User: The target is dynein light chain from Opisthorchiidae.

Target sequence: MSQAILQKGDMSSDQQGELLKLANDLMEKAGNPVKVASNLRDEMNKRYGPAWQCVVGRDFSSFITFEKGTFAEFMIGDYDFVVFKWSKKDK

Starting nanobody, numbered sequentially: QVQLQESGGGSVQAGGSLTLSCAASGYTEGILIYGWFRQAPGKENEGVAAINLQDGTSTYADSVKGRFTISRDNAKDTVYLRMNSLKPEDTAIYYCASGTRDPVTKQLLQYWGQGTQVTVSS

Predicted structure:
Amino acid sequence: MSQAILQKGDMSSDQQGELLKLANDLMEKAGNPVKVASNLRDEMNKRYGPAWQCVVGRDFSSFITFEKGTFAEFMIGDYDFVVFKWSKKDK
Amino acid sequence: QVQLQESGGGSVQAGGSLTLSCAASGYTEGILIYGWFRQAPGKENEGVAAINLQDGTSTYADSVKGRFTISRDNAKDTVYLRMNSLKPEDTAIYYCASGTRDPVTKQLLQYWGQGTQVTVSS
Repeated sequence: MSQAILQKGDMSSDQQGELLKLANDLMEKAGNPVKVASNLRDEMNKRYGPAWQCVVGRDFSSFITFEKGTFAEFMIGDYDFVVFKWSKKDK
Repeated sequence: QVQLQESGGGSVQAGGSLTLSCAASGYTEGILIYGWFRQAPGKENEGVAAINLQDGTSTYADSVKGRFTISRDNAKDTVYLRMNSLKPEDTAIYYCASGTRDPVTKQLLQYWGQGTQVTVSS
């Protein structure tokens, strides 16, 4: 079973580990990357307050502004997930 | 490249309503997510609402939930923010943003509008 593998990010080690574990659990249950992305976003908004977003695709990376300490890009198999607390400026 | 243009801002009395529009042009086919943000004087930028085009769902800041609605017109590449029960603390410059996947570089890029002022009088 493919595991989530961090590509880049600025989250704390604890938050990063929690995120990747959640992503792995969701992917195992759903098997649908779009559904994993939406469930991750909803859980992060629930746990840490709104403005979290998650998008997924193949063969892409990201260049967006986010709140400092809230960015992670990871892969599960061929899928790239980009998680962030969307912000107009870096903080 | 994506261009975003906000409109619909203005002044209203507390309890009133406004609808903001965000018209997207350029490479709109790559847009994966739209967001509305706001910034009041002396305050940090705050995410207000977002709509994810991959799953069709919307999310809201706790401060606007139940009062604001984000929606999208697929045929017009236009996103709206309907704001009801406006309060003086909603006074801010409101910005539309997109997260767009570039078809060549495959990067998720962001684009921002210029902003539109909303002023709510008590």

Advisor: All structures and binding outcomes here come from computation rather than measurement.

User: What does Thr57Tyr/Leu109Phe do to the nanobody?

Advisor: It gives a predicted loss. In CDR2, Thr57 hydrogen-bonds to target Arg41, while Leu109 in CDR3 grazes target Phe63 and Ile64. The rings may crowd these sites, but the mutant cannot be placed reliably, so its contacts are unknown.

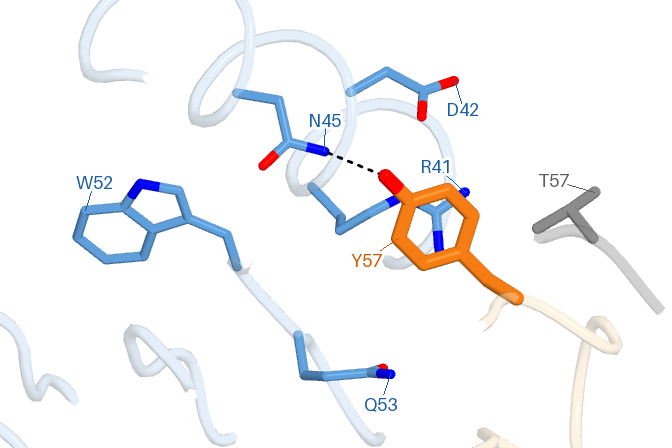
Thr57Tyr near target Arg41 and Gln53, with the old side chain gray, the new one orange and target residues blue. These views use one predicted model apiece and draw its polar contacts as dashes; the description keeps to bonds found in a majority of the models.

User: And Leu108Val/Leu109Met?

Advisor: The predicted loss is large. The backbone of CDR3's Leu108 pairs with target Ser61 and Phe63, and the residue rests against target Ser62 and Ile64. Shorter, branched valine might disturb that fit, though no dependable pose emerges.

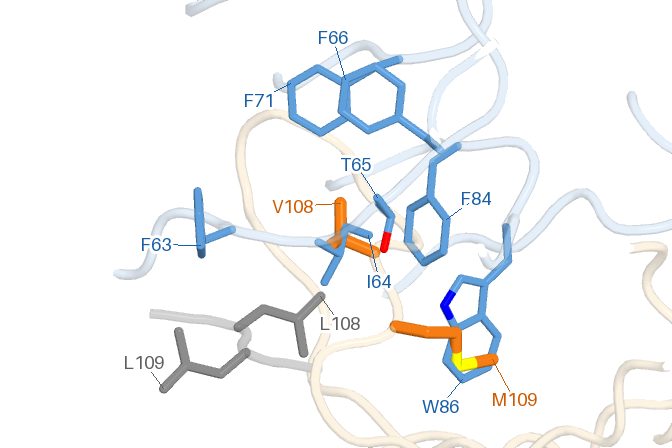
Leu108Val/Leu109Met overlaid on the template's pose, near target Phe63 and Ile64.

User: How does Gly99Ala/Leu108Phe compare?

Advisor: Predicted binding is essentially unchanged, so the template stays. Ala99 in CDR3 presses on target Trp86, which glycine only brushed. Phe108 reaches target Val55, Phe60, Phe63 and Val82 but lacks leucine's backbone hydrogen bonds. New hydrophobic contact may offset the lost pairing.

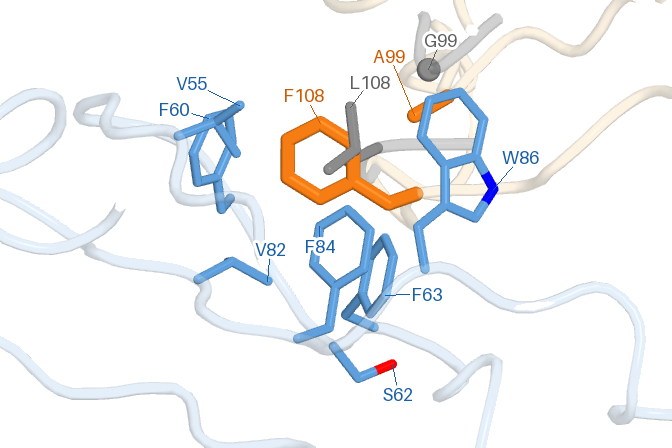
Gly99Ala/Leu108Phe among target Val55, Phe60, Phe63 and Trp86.

User: What about Leu32Phe/Gln54Asn?

Advisor: A loss is predicted. Leu32 in CDR1 lies against target Val55, and Gln54 in CDR2 hydrogen-bonds to the backbone of target Val56. Asparagine may fall short of that bond, but the mutant's placement is uncertain.

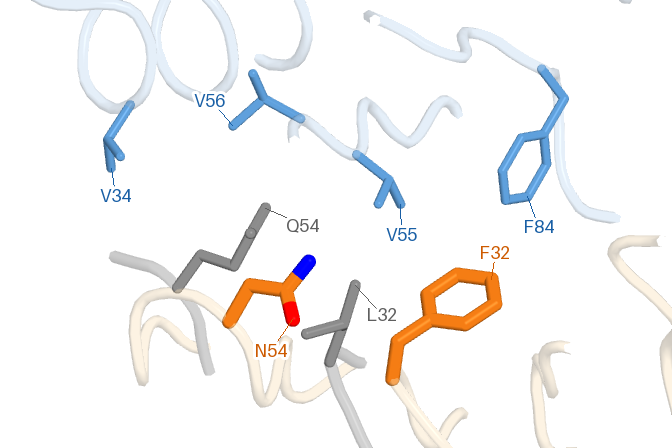
Leu32Phe/Gln54Asn beside target Val55 and Val56.

User: And Leu32Asp/Ala97Phe?

Advisor: This is also a predicted loss. Asp32 keeps little of leucine's contact with target Val55, a poor partner for a charge. Phe97 in CDR3 meets target Trp86 as alanine did, while binder Ile33 shifts from Trp86 to target Phe84. Either mutation could be responsible.

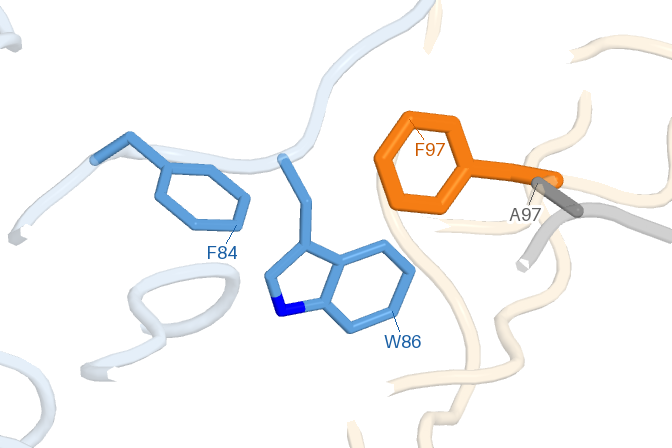
Ala97Phe beside target Phe84 and Trp86.

User: What happens with Asp55Glu/Thr59Asp in CDR2?

Advisor: The pair brings a predicted loss. Asp55 touches target Ser38 and forms a salt bridge with target Arg41. Thr59 leans on that arginine and hydrogen-bonds to target Gln53. Acids might seem suited to this neighborhood, and without a trustworthy pose the result stays unexplained.

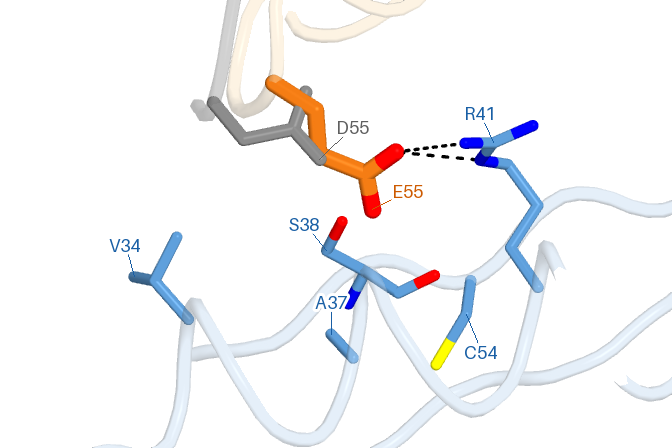
Asp55Glu near target Ser38 and Arg41.

User: How about Ile33Trp/Gly35Ser in CDR1?

Advisor: Expect a large loss in predicted binding. Ile33 nestles against target Gln53 and Trp86, and Gly35 skims the same tryptophan. Both mutations add bulk where room may be scarce, although the modelled complex is too uncertain to show a clash.

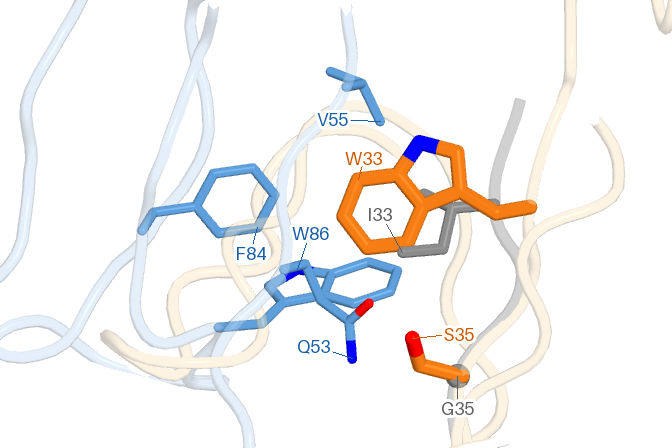
Ile33Trp/Gly35Ser overlaid on the template's pose, near target Gln53 and Trp86.

User: And Tyr34His/Leu108His?

Advisor: Again the predicted loss is large, with no settled pose. Tyr34 in CDR1 has only marginal contact with target Trp86. Leu108 sits by target Ile64, in greasy surroundings that plausibly suit polar histidine poorly.

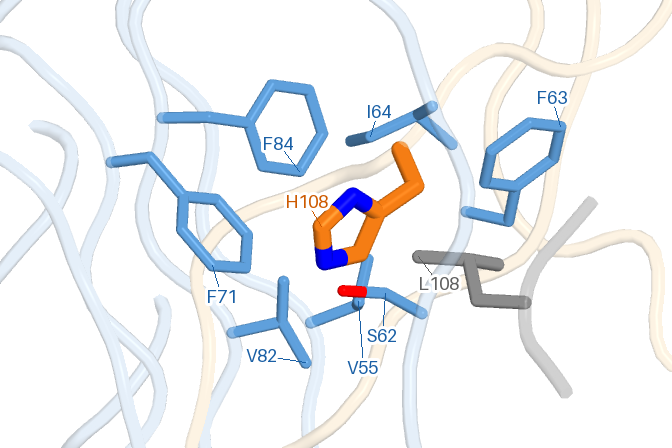
Leu108His overlaid on the template's pose, near target Phe63, Ile64 and Val82.

User: What does Ala50Thr/Asp55Phe give?

Advisor: It produces a large predicted loss. Ala50 in CDR2 just reaches target Gln53. Phe55 puts a bulky nonpolar ring where aspartate met target Ser38 and Arg41, possibly a mismatch, but its position cannot be established.

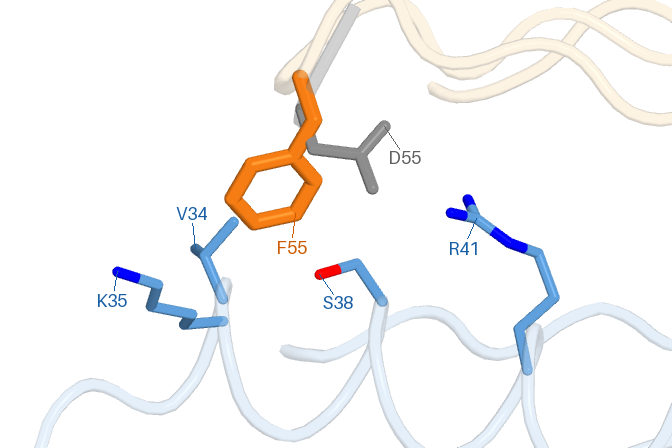
Asp55Phe overlaid on the template's pose, near target Ser38 and Arg41.

User: And Thr57Ser/Gln110Asp?

Advisor: The prediction is a large loss. Serine retains the hydroxyl that Thr57 offers target Arg41. Gln110 in CDR3 hydrogen-bonds to target Thr65 and Trp86 and touches target Ile64. A charge there may be unwelcome, though no credible pose confirms it.

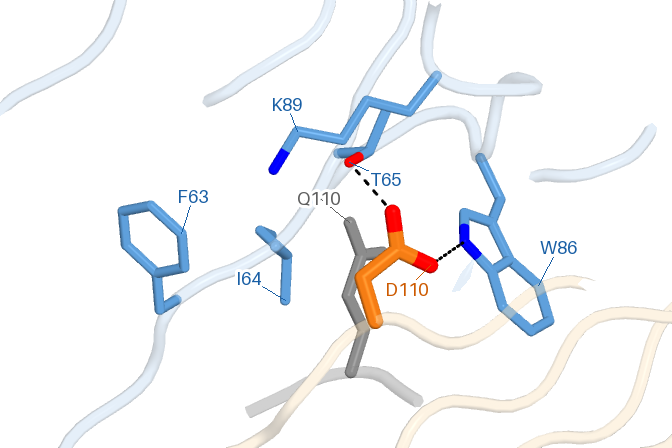
Gln110Asp near target Ile64, Thr65 and Trp86.

User: How does Tyr34Ser/Thr59Asp fare?

Advisor: It shows a predicted loss, and its binding mode is unresolved. Ser34 removes a ring that scarcely met target Trp86. Both mutants carrying Asp59 lose, hinting that threonine better suits target Arg41 and Gln53, though neither isolates the mutation.

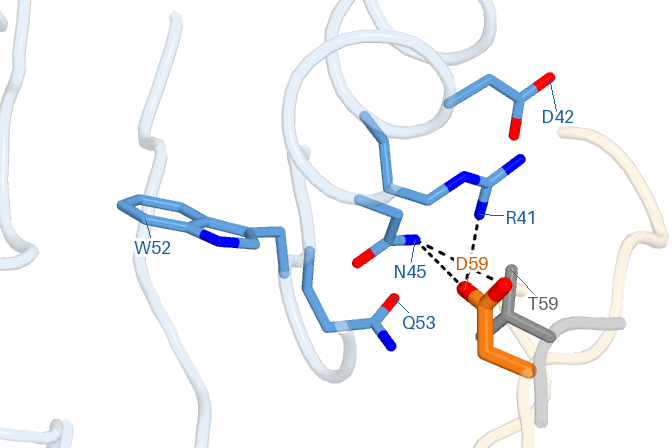
Thr59Asp near target Arg41 and Gln53.

User: What about Tyr34Trp/Asp55Leu?

Advisor: A large loss is predicted, without a reliable structure. Leu55 brings a greasy side chain to target Ser38 and Arg41. Trp34 enlarges a residue with little target contact, so it might instead disturb the nanobody's own packing.

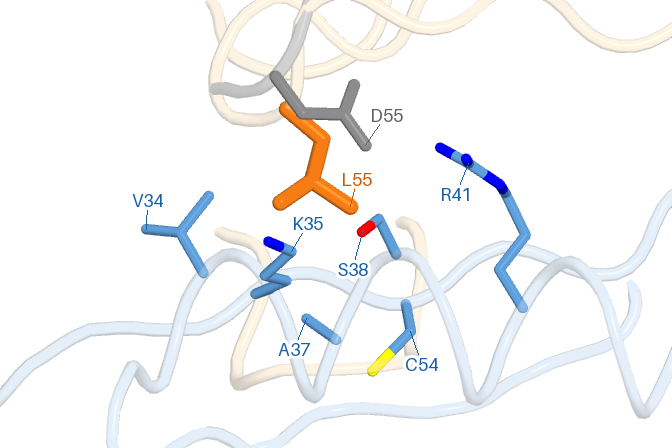
Asp55Leu overlaid on the template's pose, near target Ser38 and Arg41.

User: And Ala97Met/Gln107Tyr in CDR3?

Advisor: This mutant has a predicted loss. Ala97 sits against target Trp86, and Gln107 lightly touches target Ser61. Methionine, like phenylalanine earlier, may be too big at 97, but the new contacts are undetermined.

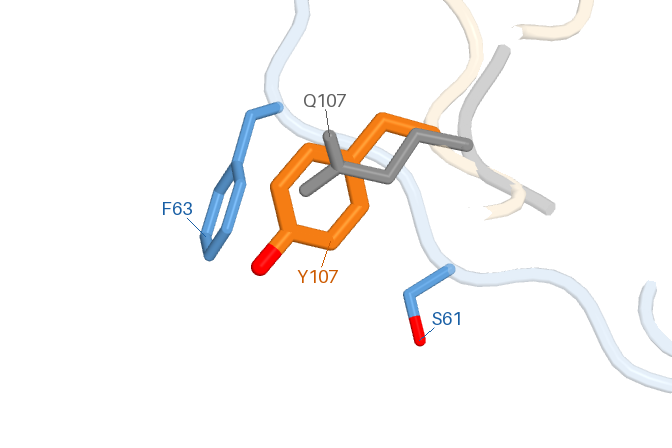
Gln107Tyr near target Ser61 and Phe63.

User: What does Gly99Leu/Gln110Gly do?

Advisor: It yields a predicted gain and becomes the template. Where glycine only grazed target Trp86, Leu99 contacts target Val55, Ile64, Phe84 and Trp86. Gly110 gives up glutamine's hydrogen bonds and makes no lasting contact. Binder Leu32 also picks up target Phe60, and binder Leu108 target Val82. Filling this hydrophobic patch probably outweighs the lost bonds, though glycine may contribute too.

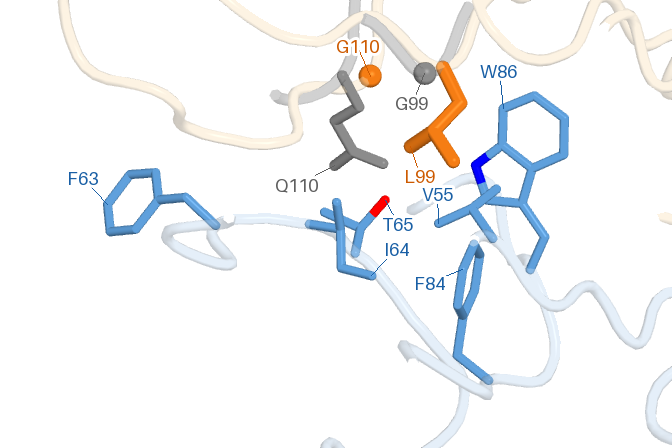
Gly99Leu/Gln110Gly near target Val55, Ile64, Thr65, Phe84 and Trp86.

User: On that template, what about Ile33Leu/Asp55Ser?

Advisor: A further gain is predicted, and both mutations carry forward. Leu33 keeps isoleucine's contacts with target Gln53, Val55 and Trp86. Ser55 surrenders the salt bridge to target Arg41 and the hydrogen bond to target Ser38, so neither appears essential. Binder Asn52 and Thr59 recover hydrogen bonds to target Cys54 and Gln53, respectively, while binder Leu99 loses target Trp86. The loops may sit better, but neither mutation can be credited alone.

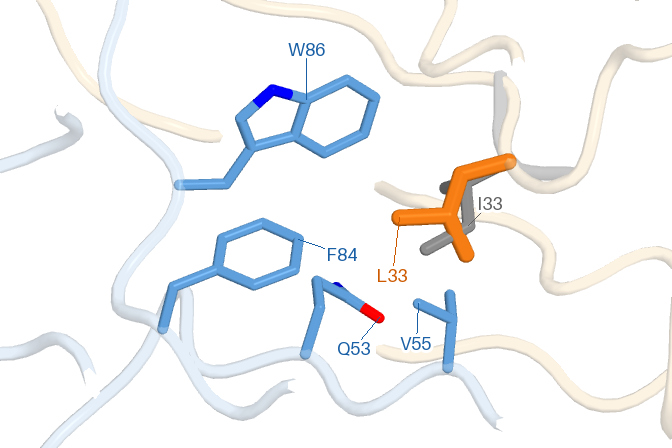
Ile33Leu among target Gln53, Val55, Phe84 and Trp86.

User: And Thr57Asp/Ser58Thr?

Advisor: Predicted binding holds level, so neither mutation is kept. Asp57 replaces threonine's hydrogen bond to target Arg41 with a salt bridge and also hydrogen-bonds to target Ser38. Thr58 loses serine's faint contact with the arginine. The cost of stripping water from the charges may cancel the benefit.

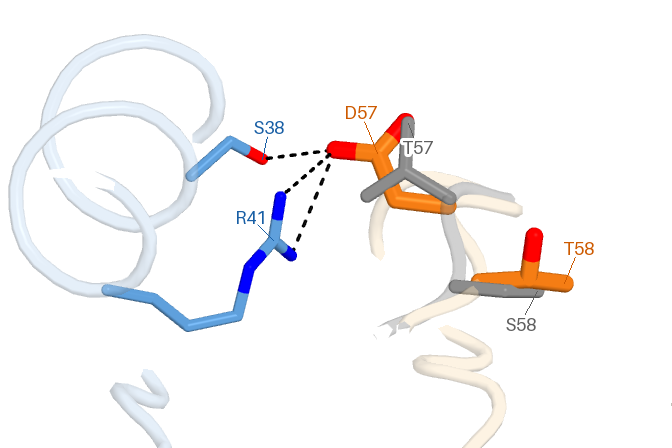
Thr57Asp/Ser58Thr beside target Ser38 and Arg41.

User: How about Leu33Trp/Thr57Tyr?

Advisor: The result is a large predicted loss, with no convincing pose. Leu33 fits against target Gln53, Val55 and Trp86, and Thr57 hydrogen-bonds to target Arg41. Both replacements appeared in earlier losing mutants, consistent with limited space at one or both sites.

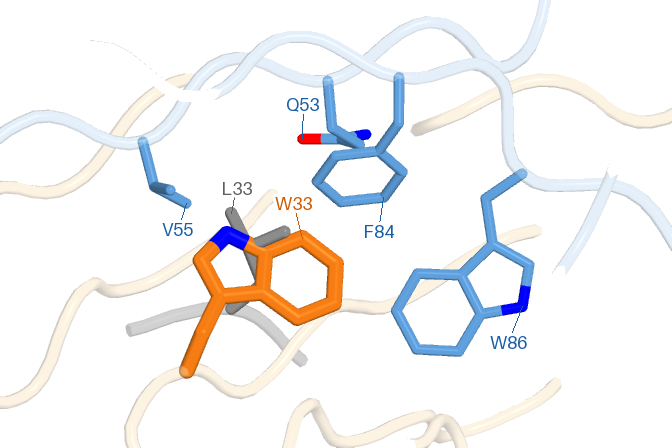
Leu33Trp near target Gln53, Val55 and Trp86.

User: Which design is best overall?

Advisor: The template carrying Ile33Leu/Asp55Ser/Gly99Leu/Gln110Gly, which has a confidently modelled interface and a large predicted gain over the start.

Its sequence: QVQLQESGGGSVQAGGSLTLSCAASGYTEGILLYGWFRQAPGKENEGVAAINLQSGTSTYADSVKGRFTISRDNAKDTVYLRMNSLKPEDTAIYYCASLTRDPVTKQLLGYWGQGTQVTVSS

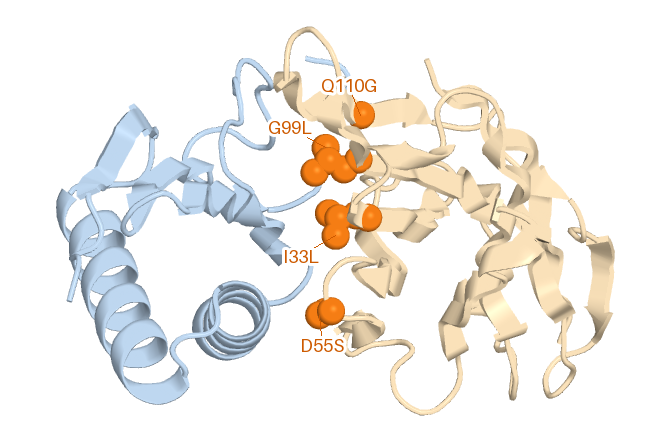
The final complex, with the target pale blue, the binder pale orange and side chains that differ from the start as orange spheres.

User: What does this target want from a binder?

Advisor: The predictions favor medium-sized nonpolar side chains over the target's Val55, Phe60, Ile64, Val82, Phe84 and Trp86. Binder leucines at 32, 33, 99, 108 and 109 supply these, with Ala50, Ala97 and framework Phe37 also against Trp86. Framework Tyr95 and Trp112 rest on target Lys88.

Polar contacts border that patch. Binder Asn52 and Gln54 hydrogen-bond to the target backbone at Cys54 and Val56, and binder Thr57 and Thr59 engage target Arg41 and Gln53. Binder Arg101 and Lys106 form salt bridges with target Asp59. Small, polar serine serves at binder position 55, and 110 can do without a side chain.

The predictions discourage tryptophan at binder position 33, tyrosine at 57, bulk at 55 or 97, aspartate at 32, 59 or 110, and valine or histidine at 108. Because every mutation came paired with another, these preferences remain inferences.